Binder variants against enamine/imine deaminase

The target is enamine/imine deaminase: MSKVITSKTAPDAIGPYSHGNAFGDLIFTSGQLPVCKEKGGIVDGGVAEQSYQSLVNLRSVIEAGGGDMDTVVKTTCYLANISDFAAFNEVYAQFFKTECPARSCFAVKDLPMGALVEIEAIAYRK

The starting design is an 84-residue minibinder: MSPLRRRVAELRAEIMRRLKELAKERRLTKEQFRVVEQMFEARILFSEILKKEEVTDADVAAAEAMTEDVRRDHEALQRELRQQ

Here is the predicted structure of the unmutated complex.
């Protein structure tokens, strides 16, 4: 059983990390930046558009590991500005509607590539 | 603001309103959620268009076509949801 999880659609890893790793039935993802693989960079728009792209990337890594968004048990959400929380949360809520995972969400000094949001998760395999 | 830019902005606002309506739904199947994805992809594209120095007739035509697809698929989804 491979520990390394690689998504075909999430942006390529550009450093010494994997898209995700498995341990037993648990899936651990790297932080997902709002990068569109086809564009080669951060998607256009504000925090809403970026939150969407990060969540799509996150979903693809989780699915590649054998889970789905309903199997997520923990998310950690990093914002460039805490004032973006409400707009981020509106998008997040579309991906996690019932039996939501535990969540930490807070602002950080800087995110890579000037991103407004980065999201990582722990999920289980179905 | 040019009339072309205003038109794309209006179409993006319509997409945003439709997304807010769907945000009220607590349960969508994976296939139904593709309508939500379509709407976000439209927002991203229209945001890209609105960053341009000049919005062209081709930009407006593309935005209008994509919005028509959203309208069709959103209305079909609403009918499905009423049957549940």
């Amino acid at each position: 059983m491979s520990k390394v999880i690689t998504s075909k659609t999430a942006p390529d890893a550009i450093g010494p990390y994997s898209h995700g790793n498995a341990f037993g039935d648990l899936i651990f993802t790297s932080g997902q930046l709002p990068v569109c693989k086809e564009k080669g960079g951060i998607v256009d728009g504000g925090v809403a558009e970026q939150s969407y792209q990060s969540l799509v990337n996150l979903r693809s890594v989780i699915e590649a590991g054998g889970g789905d968004m309903d199997t997520v048990v923990k998310t950690t959400c990093y914002l460039a500005n805490i004032s973006d929380f409400a707009a981020f949360n509106e998008v997040y809520a579309q991906f996690f509607k019932t039996e939501c995972p535990a969540r930490s969400c807070f602002a950080v000094k800087d995110l890579p590539m000037g991103a407004l949001v980065e999201i990582e998760a722990i999920a289980y395999r179905k | 603001m040019s009339p072309l830019r205003r038109r794309v902005a209006e179409l993006r606002a319509e997409i945003m309103r439709r997304l807010k309506e769907l945000a009220k739904e607590r349960r969508l199947t994976k296939e139904q959620f593709r309508v939500v994805e379509q709407m976000f992809e439209a927002r991203i594209l229209f945001s890209e268009i609105l960053k341009k120095e000049e919005v062209t007739d081709a930009d407006v035509a593309a935005a209008e076509a994509m919005t028509e697809d959203v309208r069709r698929d959103h209305e079909a989804l609403q009918r499905e949801l009423r049957q549940q």

All structures and binding outcomes here are computed predictions, and none rests on an experiment.

Trial 1. Problem: The starting design is our first reference, the design to beat. What happens if its helix 2 changes from I to G at position 44 and K to N at position 51? Solution: The variant is expected to be a weaker binder. In the reference, I44 rests against target V43, E49 and Y52, and K51 forms a salt bridge with target D44. The variant cannot be placed reliably, but losing both a hydrophobic side chain and a charge pair is a plausible cause.

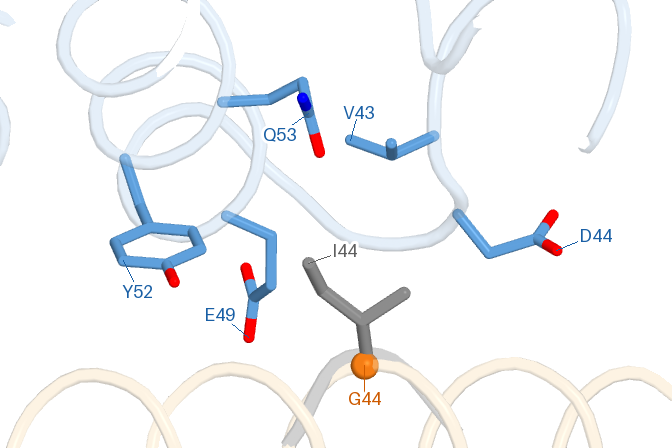
I to G at position 44, overlaid on the reference pose near target V43, E49 and Y52, with the old side chain gray, the new residue orange and target residues blue. Throughout, dashed lines are the polar contacts of just the one model drawn; the description keeps to bonds found in a majority of the models.

Trial 2. Problem: What about F to E at position 33 with K to I at position 51, both in helix 2? Solution: The pair is predicted to be deleterious. The ring of F33 lies against target Q94 and F95, a patch that probably suits a carboxylate poorly, and isoleucine cannot keep the salt bridge to target D44. No dependable pose emerges, and either change could be responsible.

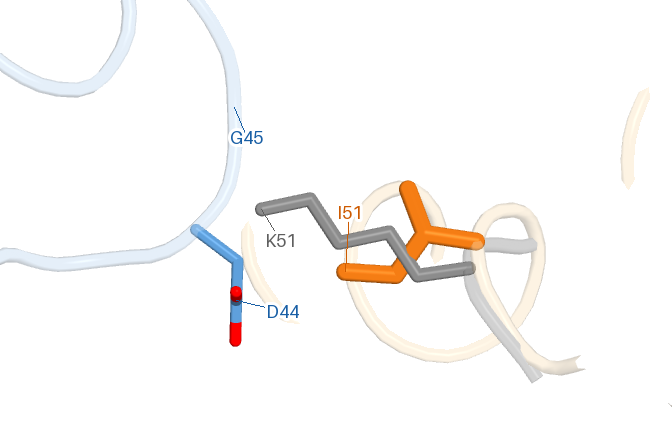
K to I at position 51, overlaid on the reference pose beside target D44 and G45.

Trial 3. Problem: How does the binder fare with F to L at position 33 and I to V at position 44? Solution: It is a poorer predicted binder. Both side chains stay hydrophobic but shrink, so they may no longer fill the space against target F95 and Y52, respectively. The new contacts are uncertain, so this remains an inference.

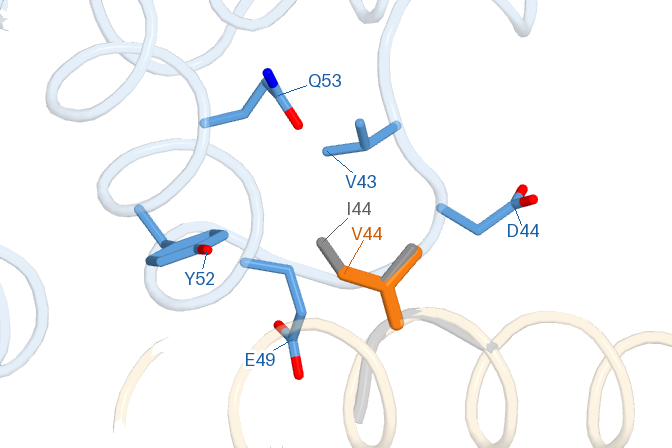
I to V at position 44, superimposed on the reference pose near target V43, E49 and Y52.

Trial 4. Problem: Take R to M at position 26, in the loop after helix 1, and E to N at position 48, in helix 2. What follows? Solution: Together they are expected to hurt. R26 only grazes target K97 and T98, while E48 sits against the like-charged target D44. Removing that repulsion would seem useful, so the old contacts do not explain the result, and the variant has no trustworthy pose.

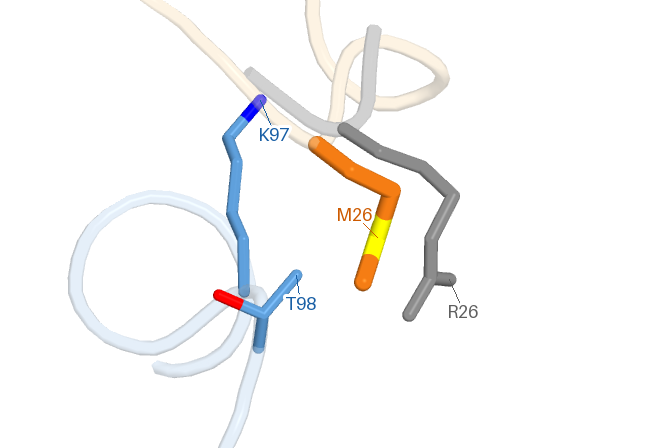
R to M at position 26, overlaid on the reference pose beside target K97 and T98.

Trial 5. Problem: What do L to F at position 22 and I to Q at position 44 do? Solution: They are predicted to destabilize the complex, and the starting design remains the reference. L22, in helix 1, has no consistent target partner. Glutamine brings a polar amide to where I44 meets target V43 and Y52, which may spoil the packing, although the variant's placement is unresolved.

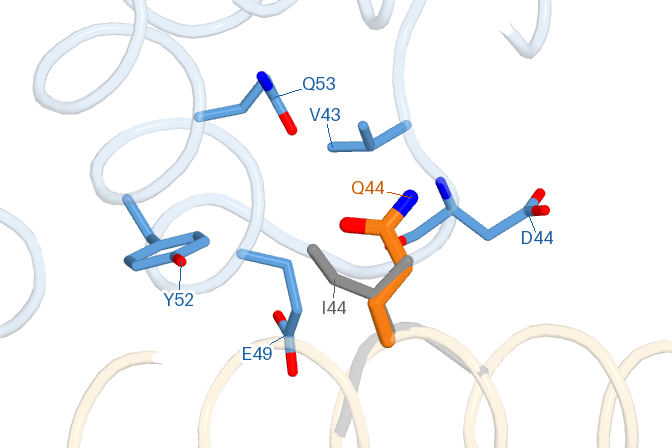
I to Q at position 44, superimposed on the reference pose near target V43, E49 and Y52.

Trial 6. Problem: Consider A to N at position 23, in helix 1, with M to E at position 66, in helix 3. Which way does the prediction go? Solution: This variant is expected to be a much stronger binder and becomes the reference. A23 scarcely reaches target Q94, whereas the longer, polar N23 lies against it and forms a hydrogen bond. Position 66 makes no lasting target contact before or after, so N23 is the likelier contributor, though the trial does not separate them.

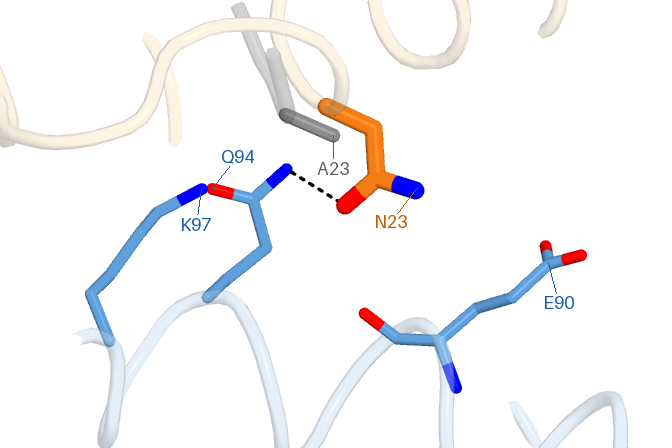
A to N at position 23, with target E90, Q94 and K97.

Trial 7. Problem: What comes of R to P at position 27 and F to V at position 40? Solution: The result is a far poorer predicted binder. F40, in helix 2, fits against target Y52 and V91, while the loop residue R27 brushes target D70, K97 and T98. Valine may be too short to replace the ring, and proline may distort the loop, but there is no reliable pose to check.

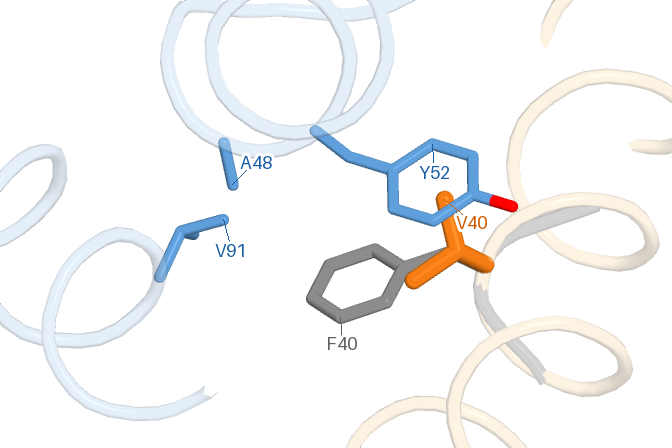
F to V at position 40, overlaid on the reference pose near target A48, Y52 and V91.

Trial 8. Problem: How about R to K at position 26 with E to Q at position 48? Solution: The pair is predicted to be highly beneficial, and both changes enter the reference. K26 stays at the fringe of the interface. Q48 gives up a salt bridge to target K39 but still leans on target D44, now without a like charge, which plausibly relieves repulsion. Elsewhere, the backbone of binder L19 gains a hydrogen bond to target Q94, and binder N23 trades its bond to that residue for bonds to target K97 and the backbone of target E90. Trial 4 also neutralizes position 48, so charge alone cannot be the whole explanation.

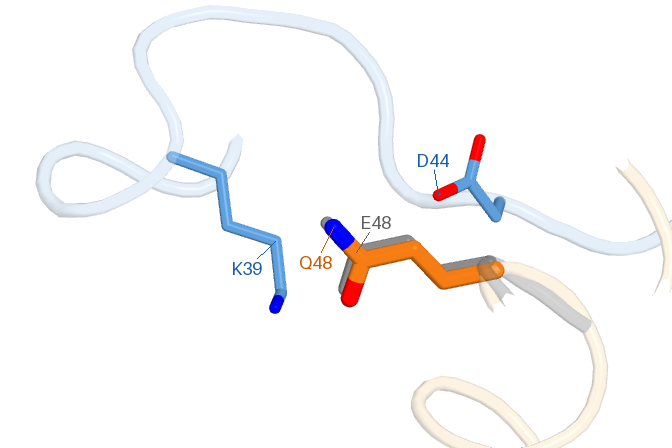
E to Q at position 48, with target K39 and D44.

Trial 9. Problem: What is the effect of K to N at position 30 and F to L at position 40, both in helix 2? Solution: They are expected to hurt greatly. K30 has no regular target contact, which points toward the loss of the F40 ring from target Y52 and V91. The new arrangement is uncertain, but alongside trial 7 this suggests that a smaller aliphatic group is an inadequate substitute.

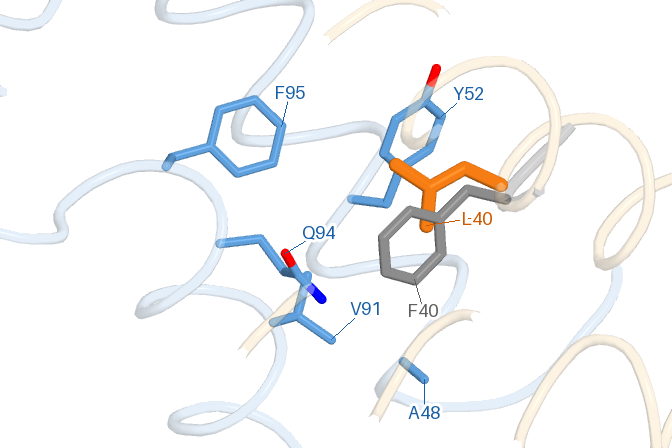
F to L at position 40, superimposed on the reference pose near target Y52, V91 and Q94.

Trial 10. Problem: Suppose helix 2 takes R to K at position 34 and Q to G at position 48. What then? Solution: The changes are expected to help, and the variant becomes the reference. Neither residue at position 34 engages the target steadily. Q48 rests on target D44, whereas G48 hardly meets it. The contacts do not explain the gain, although glycine does keep position 48 uncharged.

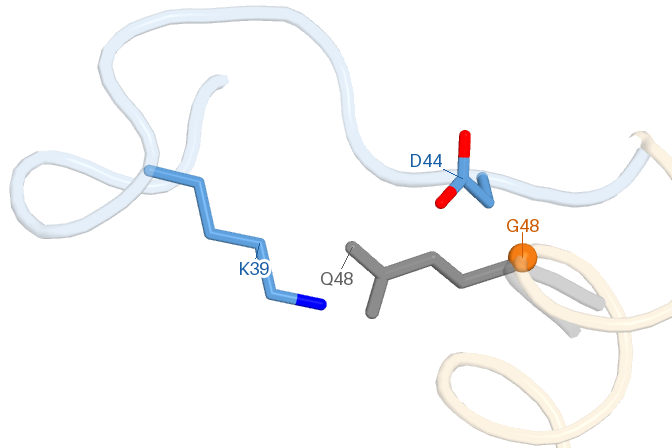
Q to G at position 48, with target K39 and D44.

Trial 11. Problem: Where do V to Q at position 36 and E to Q at position 37 lead? Solution: They are predicted to destabilize the complex severely. In the reference, these helix 2 residues both touch the target: V36 meets target Q94, and E37 lies against target Y52 while pairing with target R59. No pose can be trusted for the variant, but a neutral Q37 cannot form that salt bridge, and the longer Q36 may fit poorly.

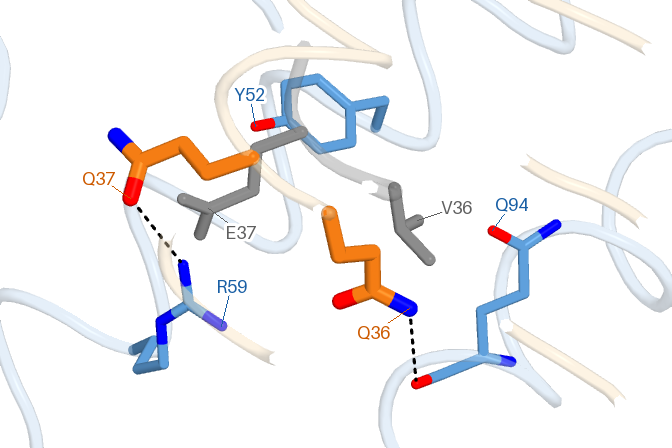
E to Q at position 37 and V to Q at position 36, with target Y52, R59 and Q94.

Trial 12. Problem: What happens with K to H at position 20, in helix 1, and E to H at position 37? Solution: The variant is expected to be a much weaker binder. K20 and E37 form salt bridges with target E90 and R59, respectively. The histidines hydrogen-bond to the same partners, and H37 also bonds to and rests on target Y52. Histidine is mostly neutral, so these bonds apparently fail to replace two charge pairs.

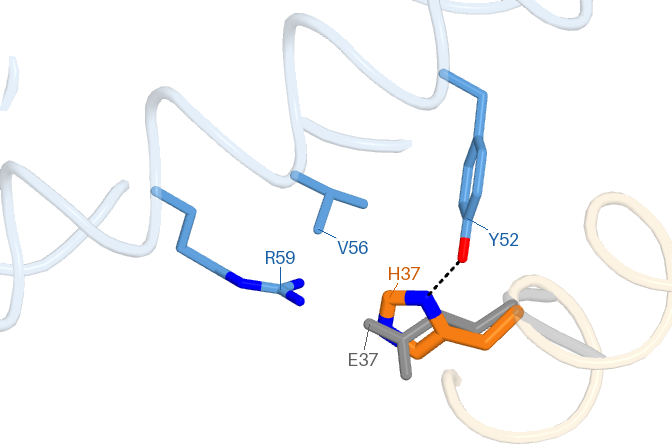
E to H at position 37, with target Y52, V56 and R59.

Trial 13. Problem: How do R to Y at position 12, in helix 1, and A to E at position 62, in helix 3, turn out? Solution: They are predicted to be strongly deleterious. The salt bridge from R12 to target E49 becomes a hydrogen bond, while position 62 has no steady target partner either way. Binder L19 and N23 also lose the hydrogen bonds gained in trial 8, with N23 returning to target Q94. Both the lost charge and a shift of helix 1 may contribute.

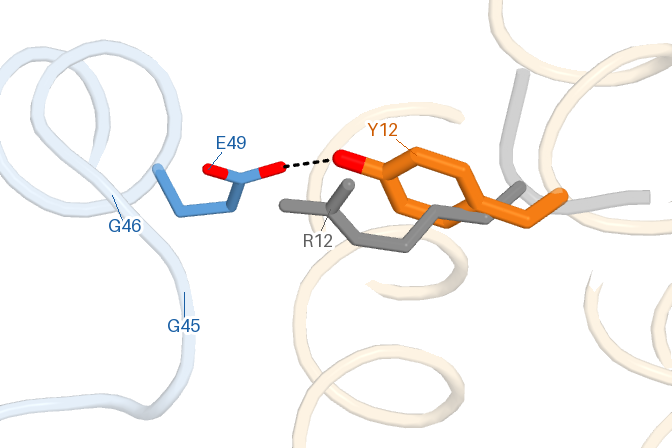
R to Y at position 12, with target G45, G46 and E49.

Trial 14. Problem: What should we expect from K to I at position 20 and E to L at position 37? Solution: This is a far poorer predicted binder. I20 only skims target E90, and L37 keeps the contact with target Y52 but cannot pair with target R59. A new hydrogen bond from binder N23 to target E90 seems insufficient to offset the two missing salt bridges.

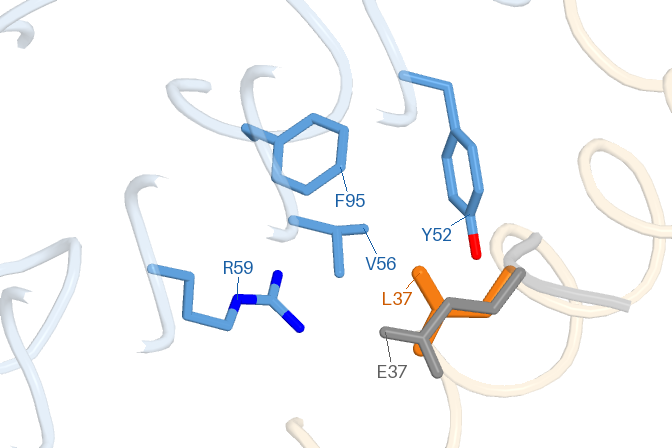
E to L at position 37, with target Y52, V56, R59 and F95.

Trial 15. Problem: And K to A at position 26 with E to A at position 37? Solution: These changes are expected to hurt substantially. Position 26 remains marginal, and A37 still touches target Y52, but the bridge to target R59 is gone. Binder N23 also loses its hydrogen bonds to target K97. Since binder K20 is unchanged here, the case for an acid at position 37 grows, though that change is still not isolated.

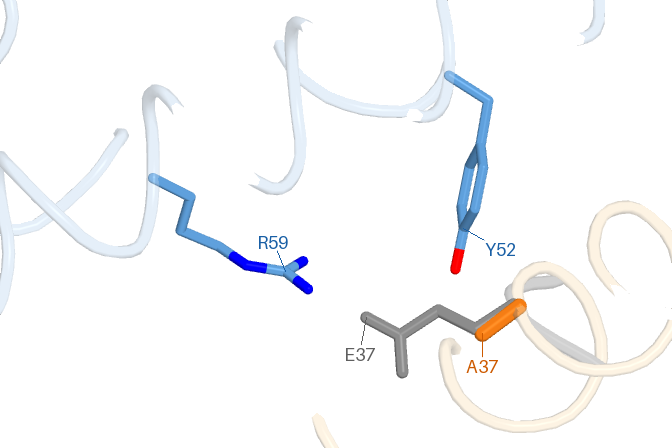
E to A at position 37, with target Y52 and R59.

Trial 16. Problem: What results from K to R at position 20 and R to L at position 27? Solution: The pair is predicted to be roughly neutral, and the reference stays. R20 preserves the salt bridge to target E90 and adds packing against it. L27 loses the salt bridge to target D70 and the hydrogen bond to target T98 that R27 makes in the reference. Either those loop contacts matter little or the two changes offset each other.

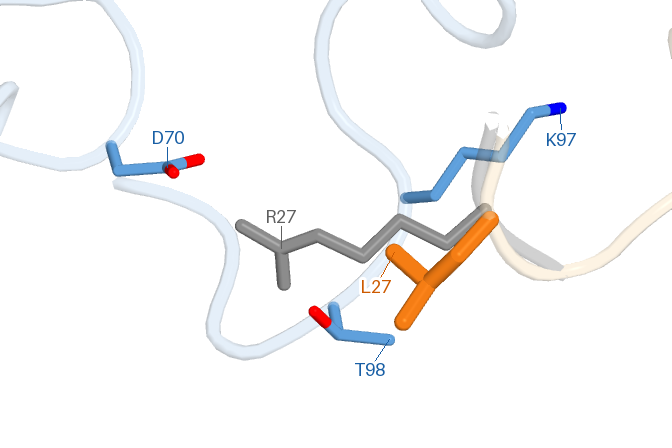
R to L at position 27, with target D70, K97 and T98.

Trial 17. Problem: How does the design respond to L to S at position 19 and F to Y at position 33? Solution: It is expected to be a much weaker binder. Y33 keeps the contacts with target Q94 and F95, and binder F40 gains one with target A48. However, S19 loses the backbone hydrogen bond to target Q94, and binder N23 loses contacts with target E90, Q94 and K97. Leucine may help seat helix 1, though the added hydroxyl of Y33 could also be at fault.

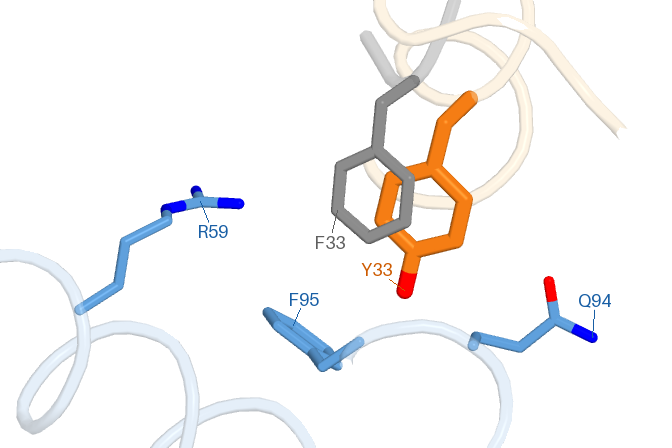
F to Y at position 33, with target R59, Q94 and F95.

The best design overall is that of trial 10: MSPLRRRVAELRAEIMRRLKELNKEKRLTKEQFKVVEQMFEARILFSGILKKEEVTDADVAAAEAETEDVRRDHEALQRELRQQ

It differs from the start by N23, K26, K34, G48 and E66. Its interface is modelled with confidence, and it is expected to be a much stronger binder than the starting design.

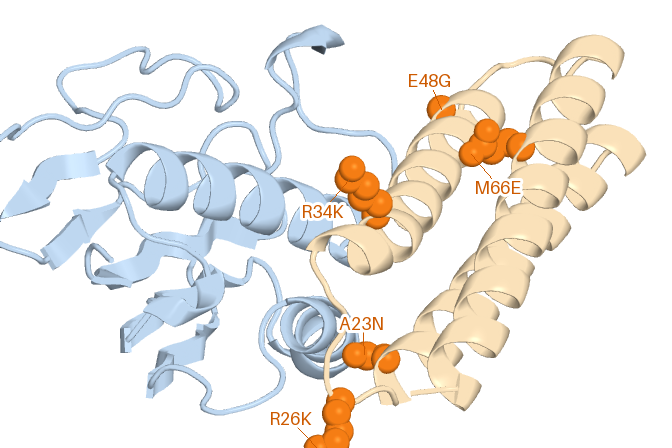
The whole final complex, with the target pale blue, the binder pale orange and the side chains that differ from the start as orange spheres.

What, then, does this target want from a binder? The predictions favor large hydrophobic side chains along helix 2: F33 against target Q94 and F95, F40 against target Y52 and V91, and I44 against target V43, E49 and Y52. Around them they favor complementary charges, with an acid at position 37 facing target R59 and bases at positions 12, 20 and 51 facing target E49, E90 and D44, respectively. Either lysine or arginine appears acceptable at position 20. They also favor L19 beside target Q94, an asparagine at position 23 that can hydrogen-bond to target E90 and K97, and an uncharged glycine or glutamine at position 48.

The predictions argue against smaller or more polar residues at binder positions 33, 40 and 44, and against trading the salt bridges of the helices for neutral contacts, most consistently at position 37. Because every trial makes two changes, each of these single-position preferences is an inference.